The target is an HTH marR-type domain-containing protein from Lactobacillaceae.

Target sequence: MMTLSTNQELIQSFKDLVILYNQLEQTTLKFGTDTELHPAEIDTIDVIGKYPFSNLTSLANYQGVTRGTASKMIQRLEKKQMVIKQKAQNSDKELQITLTEKGKIARQKHQEYVFEIDKKIKSLYDPLPDEFLAQLLISVKQTKTLLKNIIQQRQ

Starting binder sequence: SDDEDAKELYQLMADFIDSKINSDPDDENLTGYSKRQKDRLRVLKKQLEIAYEQFKERLKNGDPNAFFSLAGAALPIFHLVIKIRLHN

Folding the sequences together gives this model.
Amino acid sequence: MMTLSTNQELIQSFKDLVILYNQLEQTTLKFGTDTELHPAEIDTIDVIGKYPFSNLTSLANYQGVTRGTASKMIQRLEKKQMVIKQKAQNSDKELQITLTEKGKIARQKHQEYVFEIDKKIKSLYDPLPDEFLAQLLISVKQTKTLLKNIIQQRQ
Amino acid sequence: SDDEDAKELYQLMADFIDSKINSDPDDENLTGYSKRQKDRLRVLKKQLEIAYEQFKERLKNGDPNAFFSLAGAALPIFHLVIKIRLHN
Repeated sequence: MMTLSTNQELIQSFKDLVILYNQLEQTTLKFGTDTELHPAEIDTIDVIGKYPFSNLTSLANYQGVTRGTASKMIQRLEKKQMVIKQKAQNSDKELQITLTEKGKIARQKHQEYVFEIDKKIKSLYDPLPDEFLAQLLISVKQTKTLLKNIIQQRQ
Repeated sequence: SDDEDAKELYQLMADFIDSKINSDPDDENLTGYSKRQKDRLRVLKKQLEIAYEQFKERLKNGDPNAFFSLAGAALPIFHLVIKIRLHN
């Protein structure tokens, strides 16, 4: 059995990270409800909570998807009792989408989950040397300069 | 060689990010990304491309840490992909 070089050990570790990420995306979570929710489903619940009473067309625009794609997702969420469709007060034919109480629970638990993950990711940087963090900042600044130059040259 | 290793790491990370940019929002697995998320992923891919160009310049200048600098840039990019998944 040959020993991997340090570079190859790092590459293998990144391969493992990619595999784990893709596996995580295939999982579901209930977010404090009795119902399994896929990533795209909880994403849509969050958008509906952010823009309550939006019609289907507006939700599709917020997410940058087709109206058909949004309609399929809303039907799934309605079946899962996460959203309801309501008529506008002014007898508009276009239905408005709102979260049920179950949908609000799912959104709140998802937001708590995101907050805890953000804290854990941030803490991974705590033991890193200041030089590493300084080089990240330099790289970001150089990226900004490059983009500005490209924009100017395309004028 | 460091050049071959860096190309392999770059391609791994670029393919990973591209798979998310090219995701189908109608995918049966419901893992697709929104337009907003994809726009942010395109920014991260450009940052990865720049880190790879910086690697090439450091390697040309004989920097013994050129590969580790590329790997060090790739890790925060991976963490930002996680955050994009979580923050919509």

All structures here are computed models of the complex, and the binding outcomes are predictions drawn from them, not measurements.

## Design 1: L70F

Leu70, in the binder's third helix, has no steady contact with the target. With L70F, predicted affinity is essentially unchanged. The ring finds no partner either, which probably explains the indifference, and the starting design remains the parent sequence.

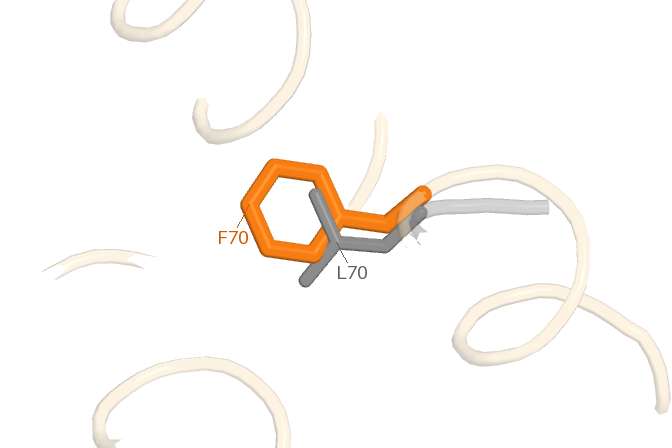
L70F, with no target residue near enough to draw; close-ups show old side chains in gray, new ones in orange and target residues in blue. Here and below, any dashes link polar atoms that lie close in one sampled model; the description keeps to bonds found in a majority of the models.

## Design 2: I50Q

I50Q replaces a helix 2 isoleucine that rests against target Thr143 and Leu146. The mutation is predicted to be tolerated, with no gain, so it is not kept. Glutamine gives up both contacts, suggesting that this hydrophobic touch contributes little.

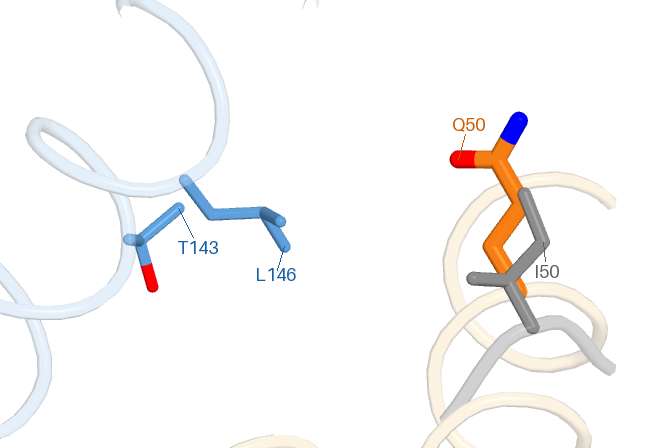
I50Q with target Thr143 and Leu146.

## Design 3: F68W

F68W enlarges a helix 3 ring lying against target Thr6 and Leu10. By the score, it is level with the parent sequence, which stays. Tryptophan has the same two partners, so its extra surface apparently buys nothing.

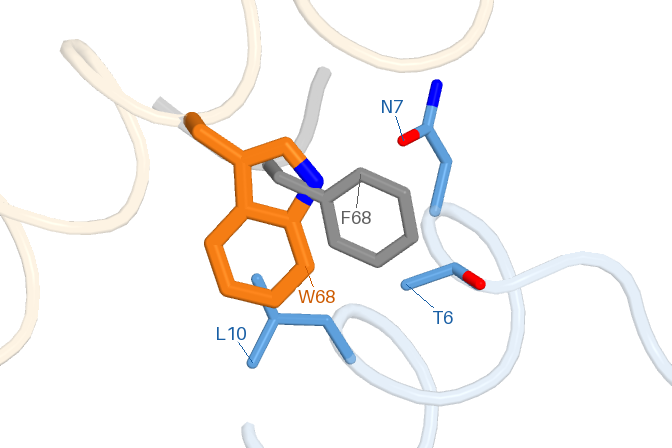
F68W with target Thr6, Asn7 and Leu10.

## Design 4: Q11E+Q37K+I50N

Binder Gln11 has no lasting target contact, Gln37 grazes target Asp43, and Ile50 meets target Thr143 and Leu146. The triple mutant is far less likely to bind, by the model, and is dropped. It cannot be placed reliably on the target, so there are no new contacts to read, and this design alone cannot assign blame.

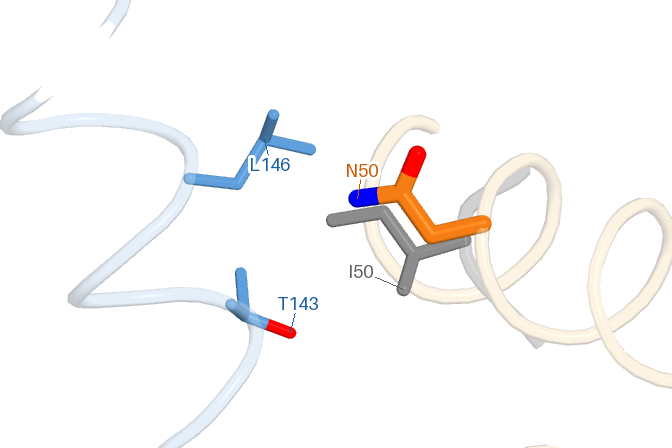
I50N, laid onto the parent's pose, with target Thr143 and Leu146.

## Design 5: E4D+A74L

Glu4 in helix 1 makes no steady target contact, while Ala74 in helix 3 sits against target Phe14. The pair is predicted to be severely damaging and is discarded. Again the model finds no convincing arrangement, leaving the cause unexplained.

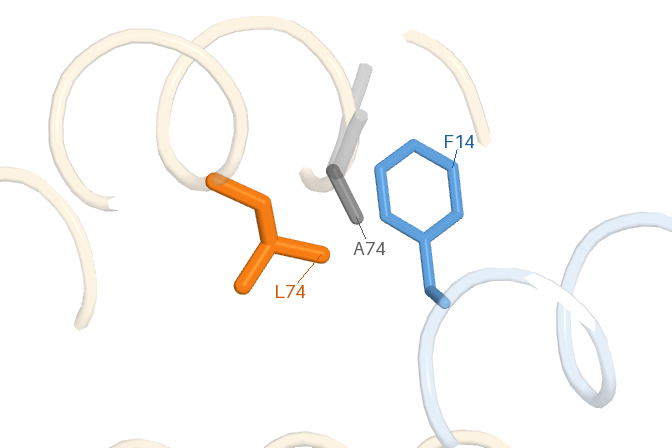
A74L with target Phe14.

## Design 6: Q47L

Gln47, in helix 2, only brushes target Thr143. Predicted affinity is higher with Q47L, which becomes the parent sequence. The leucine has no steady target contact, though binder Asn88 gains a hydrogen bond to the backbone of target Asp43 and binder Arg85 leaves target Tyr21. The benefit may be indirect, perhaps through leucine's preference for helices.

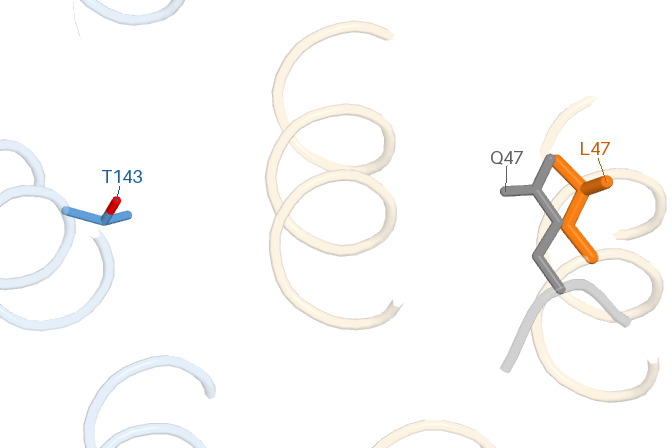
Q47L with target Thr143.

## Design 7: L30K+L75S+L86K

Loop residue Leu30 nestles among target His38, Glu41 and Arg76, with a backbone hydrogen bond to Ala40. In helix 3, Leu75 contacts target Phe14, and Leu86 contacts target Tyr113, Val114 and Ile117. The variant is expected to be a much weaker binder and is set aside. No trustworthy pose emerges. Making three interface leucines polar plausibly removes too much hydrophobic burial, though their shares cannot be separated.

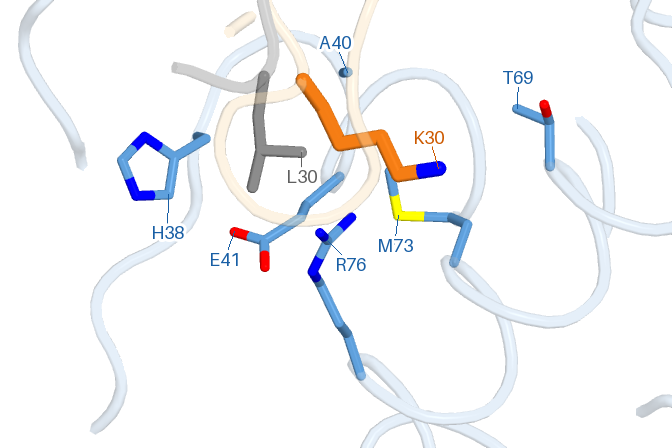
L30K, laid onto the parent's pose, with target His38, Ala40, Glu41, Thr69, Met73 and Arg76.

## Design 8: L9V+L12K+K35Y

In helix 1, Leu9 and Leu12 both touch target Phe14, and Leu12 also reaches target Lys15. Lys35, in helix 2, lies against target Gly64 and shares a backbone hydrogen bond with target Gln63. This combination is markedly inferior by the score and is not kept.

Val9 holds on to target Phe14 and adds Ile11, while Tyr35 lies against target Gln63 and Gly64, its backbone bond moving to Gly64. Lys12 loses target Phe14 and sits beside the like charge of target Lys15, making it a reasonable but unproven suspect.

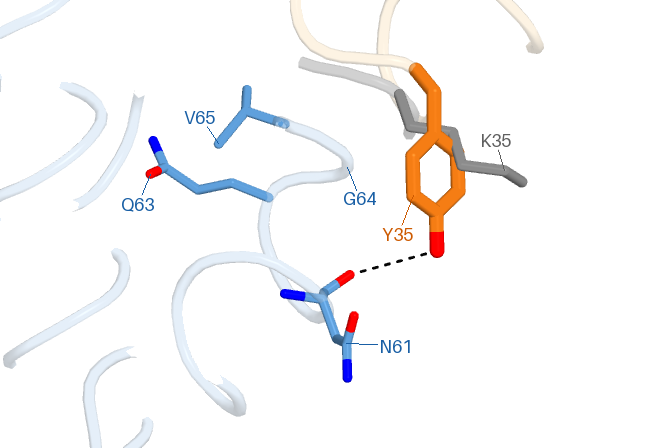
K35Y with target Asn61, Gln63, Gly64 and Val65.

## Design 9: I50N

In the current parent sequence, Ile50 has no steady target contact. I50N leaves predicted affinity about where it was and is not adopted. Asparagine makes no contact either, consistent with glutamine being tolerated here.

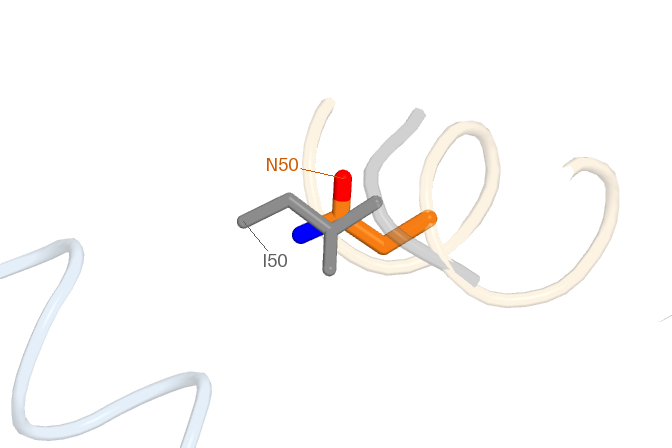
I50N, with no target residue near enough to draw.

## Design 10: G32Y+K46I+A74L

Gly32, in the loop, skims target Ala40, Lys46 in helix 2 has no steady partner, and Ala74 touches target Phe14. Together the mutations are predicted to be advantageous, and all three enter the parent sequence.

Tyr32 settles against target Ala40 and Met73, Ile46 reaches target Leu146, and Leu74 keeps target Phe14, although binder Asp26 loses its hydrogen bond to target Thr69. Added nonpolar contact is a likely reason, but no single mutation can take the credit. Leu74 is evidently acceptable in this setting, despite design 5.

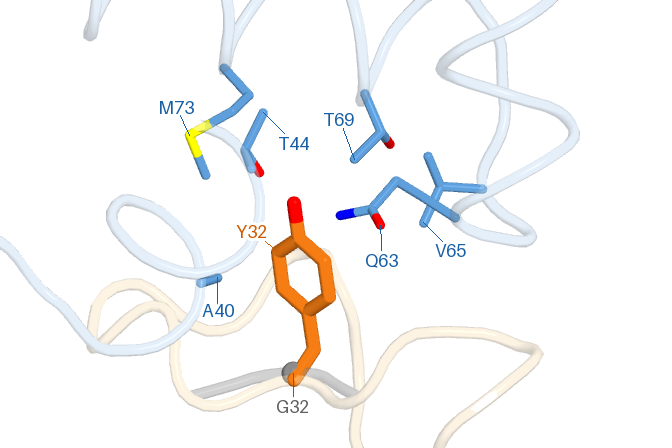
G32Y with target Ala40, Thr44, Gln63, Val65, Thr69 and Met73.

## Design 11: Y33P+Q37R

Loop residue Tyr33 hydrogen-bonds to target Tyr21 and Glu25, and Gln37 now hydrogen-bonds to target Asp43. Predicted affinity is far lower for the double mutant, so the parent sequence stands. Arg37 forms a salt bridge with target Asp43, but Pro33 loses both of the tyrosine's bonds and merely grazes target Gln63. Binder Asn29 also lets go of target Gln26. Either mutation could be unsettling the loop.

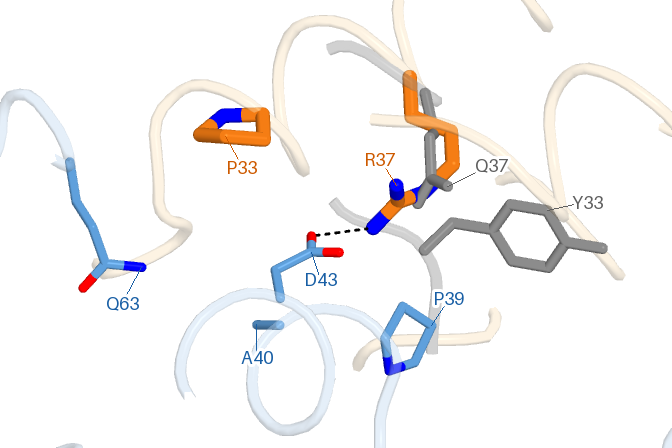
Y33P+Q37R, with the old binder laid onto the new pose, beside target Pro39, Ala40, Asp43 and Gln63.

## Design 12: P25Q+L74I

Pro25, in the loop, rests on target Thr69, and Leu74 on target Phe14. The design is expected to be a weaker binder and is passed over. Gln25 hydrogen-bonds to target Thr69 and touches Val65, while Ile74 retains target Phe14. Elsewhere some contacts form, but binder Ile82 and Leu86 lose target Ile121 and Tyr113, respectively. Losing proline's rigidity may outweigh the new bond, though the mutations are not separated.

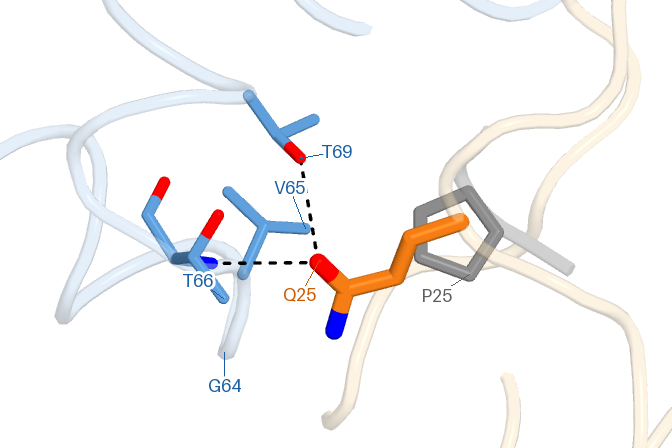
P25Q with target Gly64, Val65, Thr66 and Thr69.

## Design 13: L74M

L74M changes only the leucine facing target Phe14. The model finds it about as likely to bind as the parent sequence, which is retained. Methionine touches the same ring, and a few hydrophobic contacts lapse elsewhere, so the site seems to accept more than one nonpolar shape.

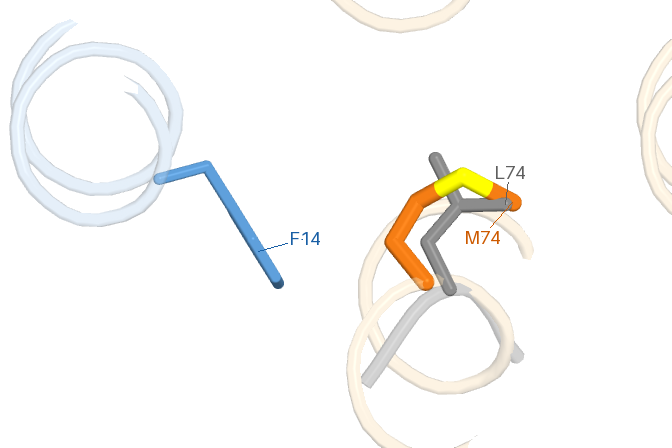
L74M with target Phe14.

## Design 14: L47Q+G72A+L74I

Leu47 now contacts target Thr143, Gly72 in helix 3 just reaches target Phe132, and Leu74 meets target Phe14. The set is predicted to be tolerated, without benefit, and is not carried forward. Gln47 loses its contact, Ala72 sits against target Phe132, and Ile74 keeps target Phe14. A gain may offset a loss, or Leu47 may matter less in this background.

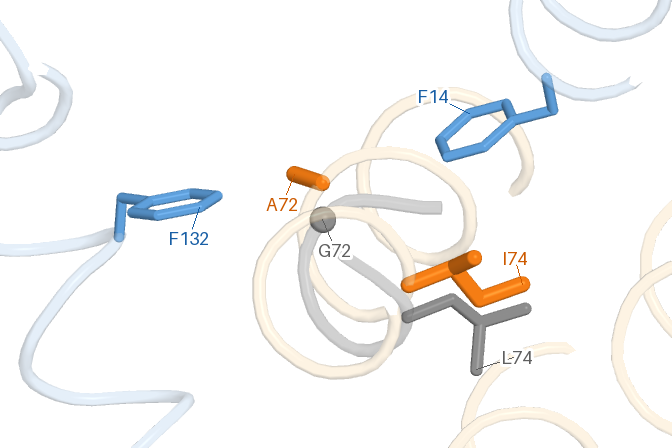
G72A+L74I with target Phe14 and Phe132.

## Design 15: Q37K

Q37K replaces the helix 2 glutamine that hydrogen-bonds to target Asp43. The result is far inferior by the score, and glutamine stays. Lysine makes a salt bridge to target Asp43, but the pose shifts: binder Asn29 leaves target Gln26, and binder Leu30 loses its backbone bond to target Ala40.

A long, positive side chain here seems incompatible with the way the loop sits. That would also fit designs 4 and 11, which carry lysine or arginine at this position.

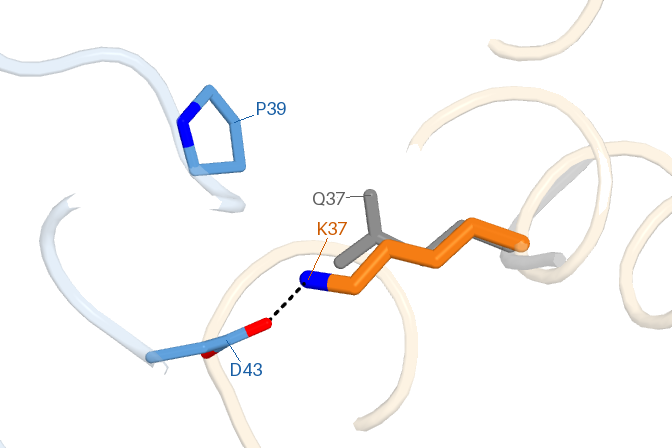
Q37K, with the old binder laid onto the new pose, beside target Pro39 and Asp43.

## Design 16: I50N+A73G

Ile50 now touches target Leu146, and Ala73 in helix 3 lightly brushes target Ser139. Predicted affinity is higher with this pair, giving a new parent sequence. Neither new residue has a steady target contact, so the contacts do not explain the gain. I50N alone was neutral in an earlier background, but A73G is not tested separately, and the credit stays with the pair.

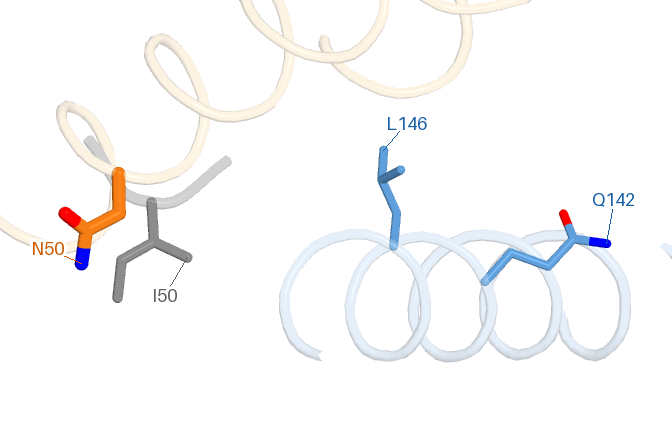
I50N with target Gln142 and Leu146.

## Design 17: N29F

Asn29, in the loop, lies against and hydrogen-bonds to target Gln26, and its backbone bonds to target His38. N29F makes no appreciable difference to predicted affinity and is not kept. The ring still touches target Gln26 and the backbone bond survives, so the side-chain hydrogen bond appears dispensable.

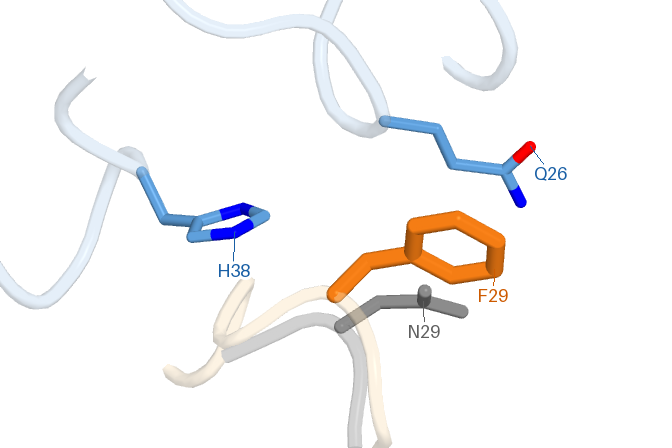
N29F with target Gln26 and His38.

## The best design and what the target favors

The best design is design 16, which carries G32Y+K46I+Q47L+I50N+A73G+A74L. It is expected to be a much stronger binder than the starting design, and its interface is modeled with confidence.

Final binder sequence: SDDEDAKELYQLMADFIDSKINSDPDDENLTYYSKRQKDRLRVLKILLENAYEQFKERLKNGDPNAFFSLAGGLLPIFHLVIKIRLHN

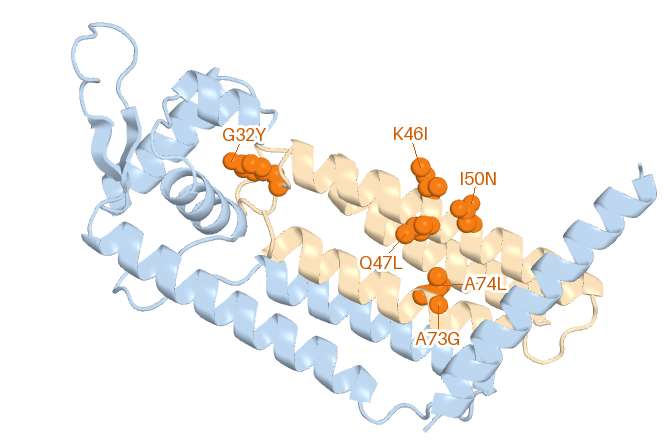
The final complex, with the target pale blue, the binder pale orange and side chains that differ from the start as orange spheres.

The predictions favor nonpolar side chains over the target's hydrophobic surfaces. Binder Leu9, Leu12 and Leu74 surround target Phe14, with methionine or isoleucine also acceptable at 74. Binder Phe16, Phe78, Val81 and Ile82 gather around target Tyr21, and binder Leu86 covers target Tyr113, Val114 and Ile117. In the loop, the favored design keeps Pro25 and Leu30 and places Tyr32 against target Ala40 and Met73. Much of this rests on modeled contacts or combined mutations rather than single tests.

Polar partners complete the modeled interface: binder Lys20, Tyr33 and Arg85 engage target Glu25, and Arg85 also pairs with target Asp43. Binder position 37 is best left as neutral glutamine, while positions 29, 50, 68 and 70 accept the alternatives tried.

The predictions argue most clearly against lysine, and probably arginine, at 37, however attractive the salt bridge looks. More tentatively, they disfavor making the interface leucines polar, putting proline at 33 or removing it from 25.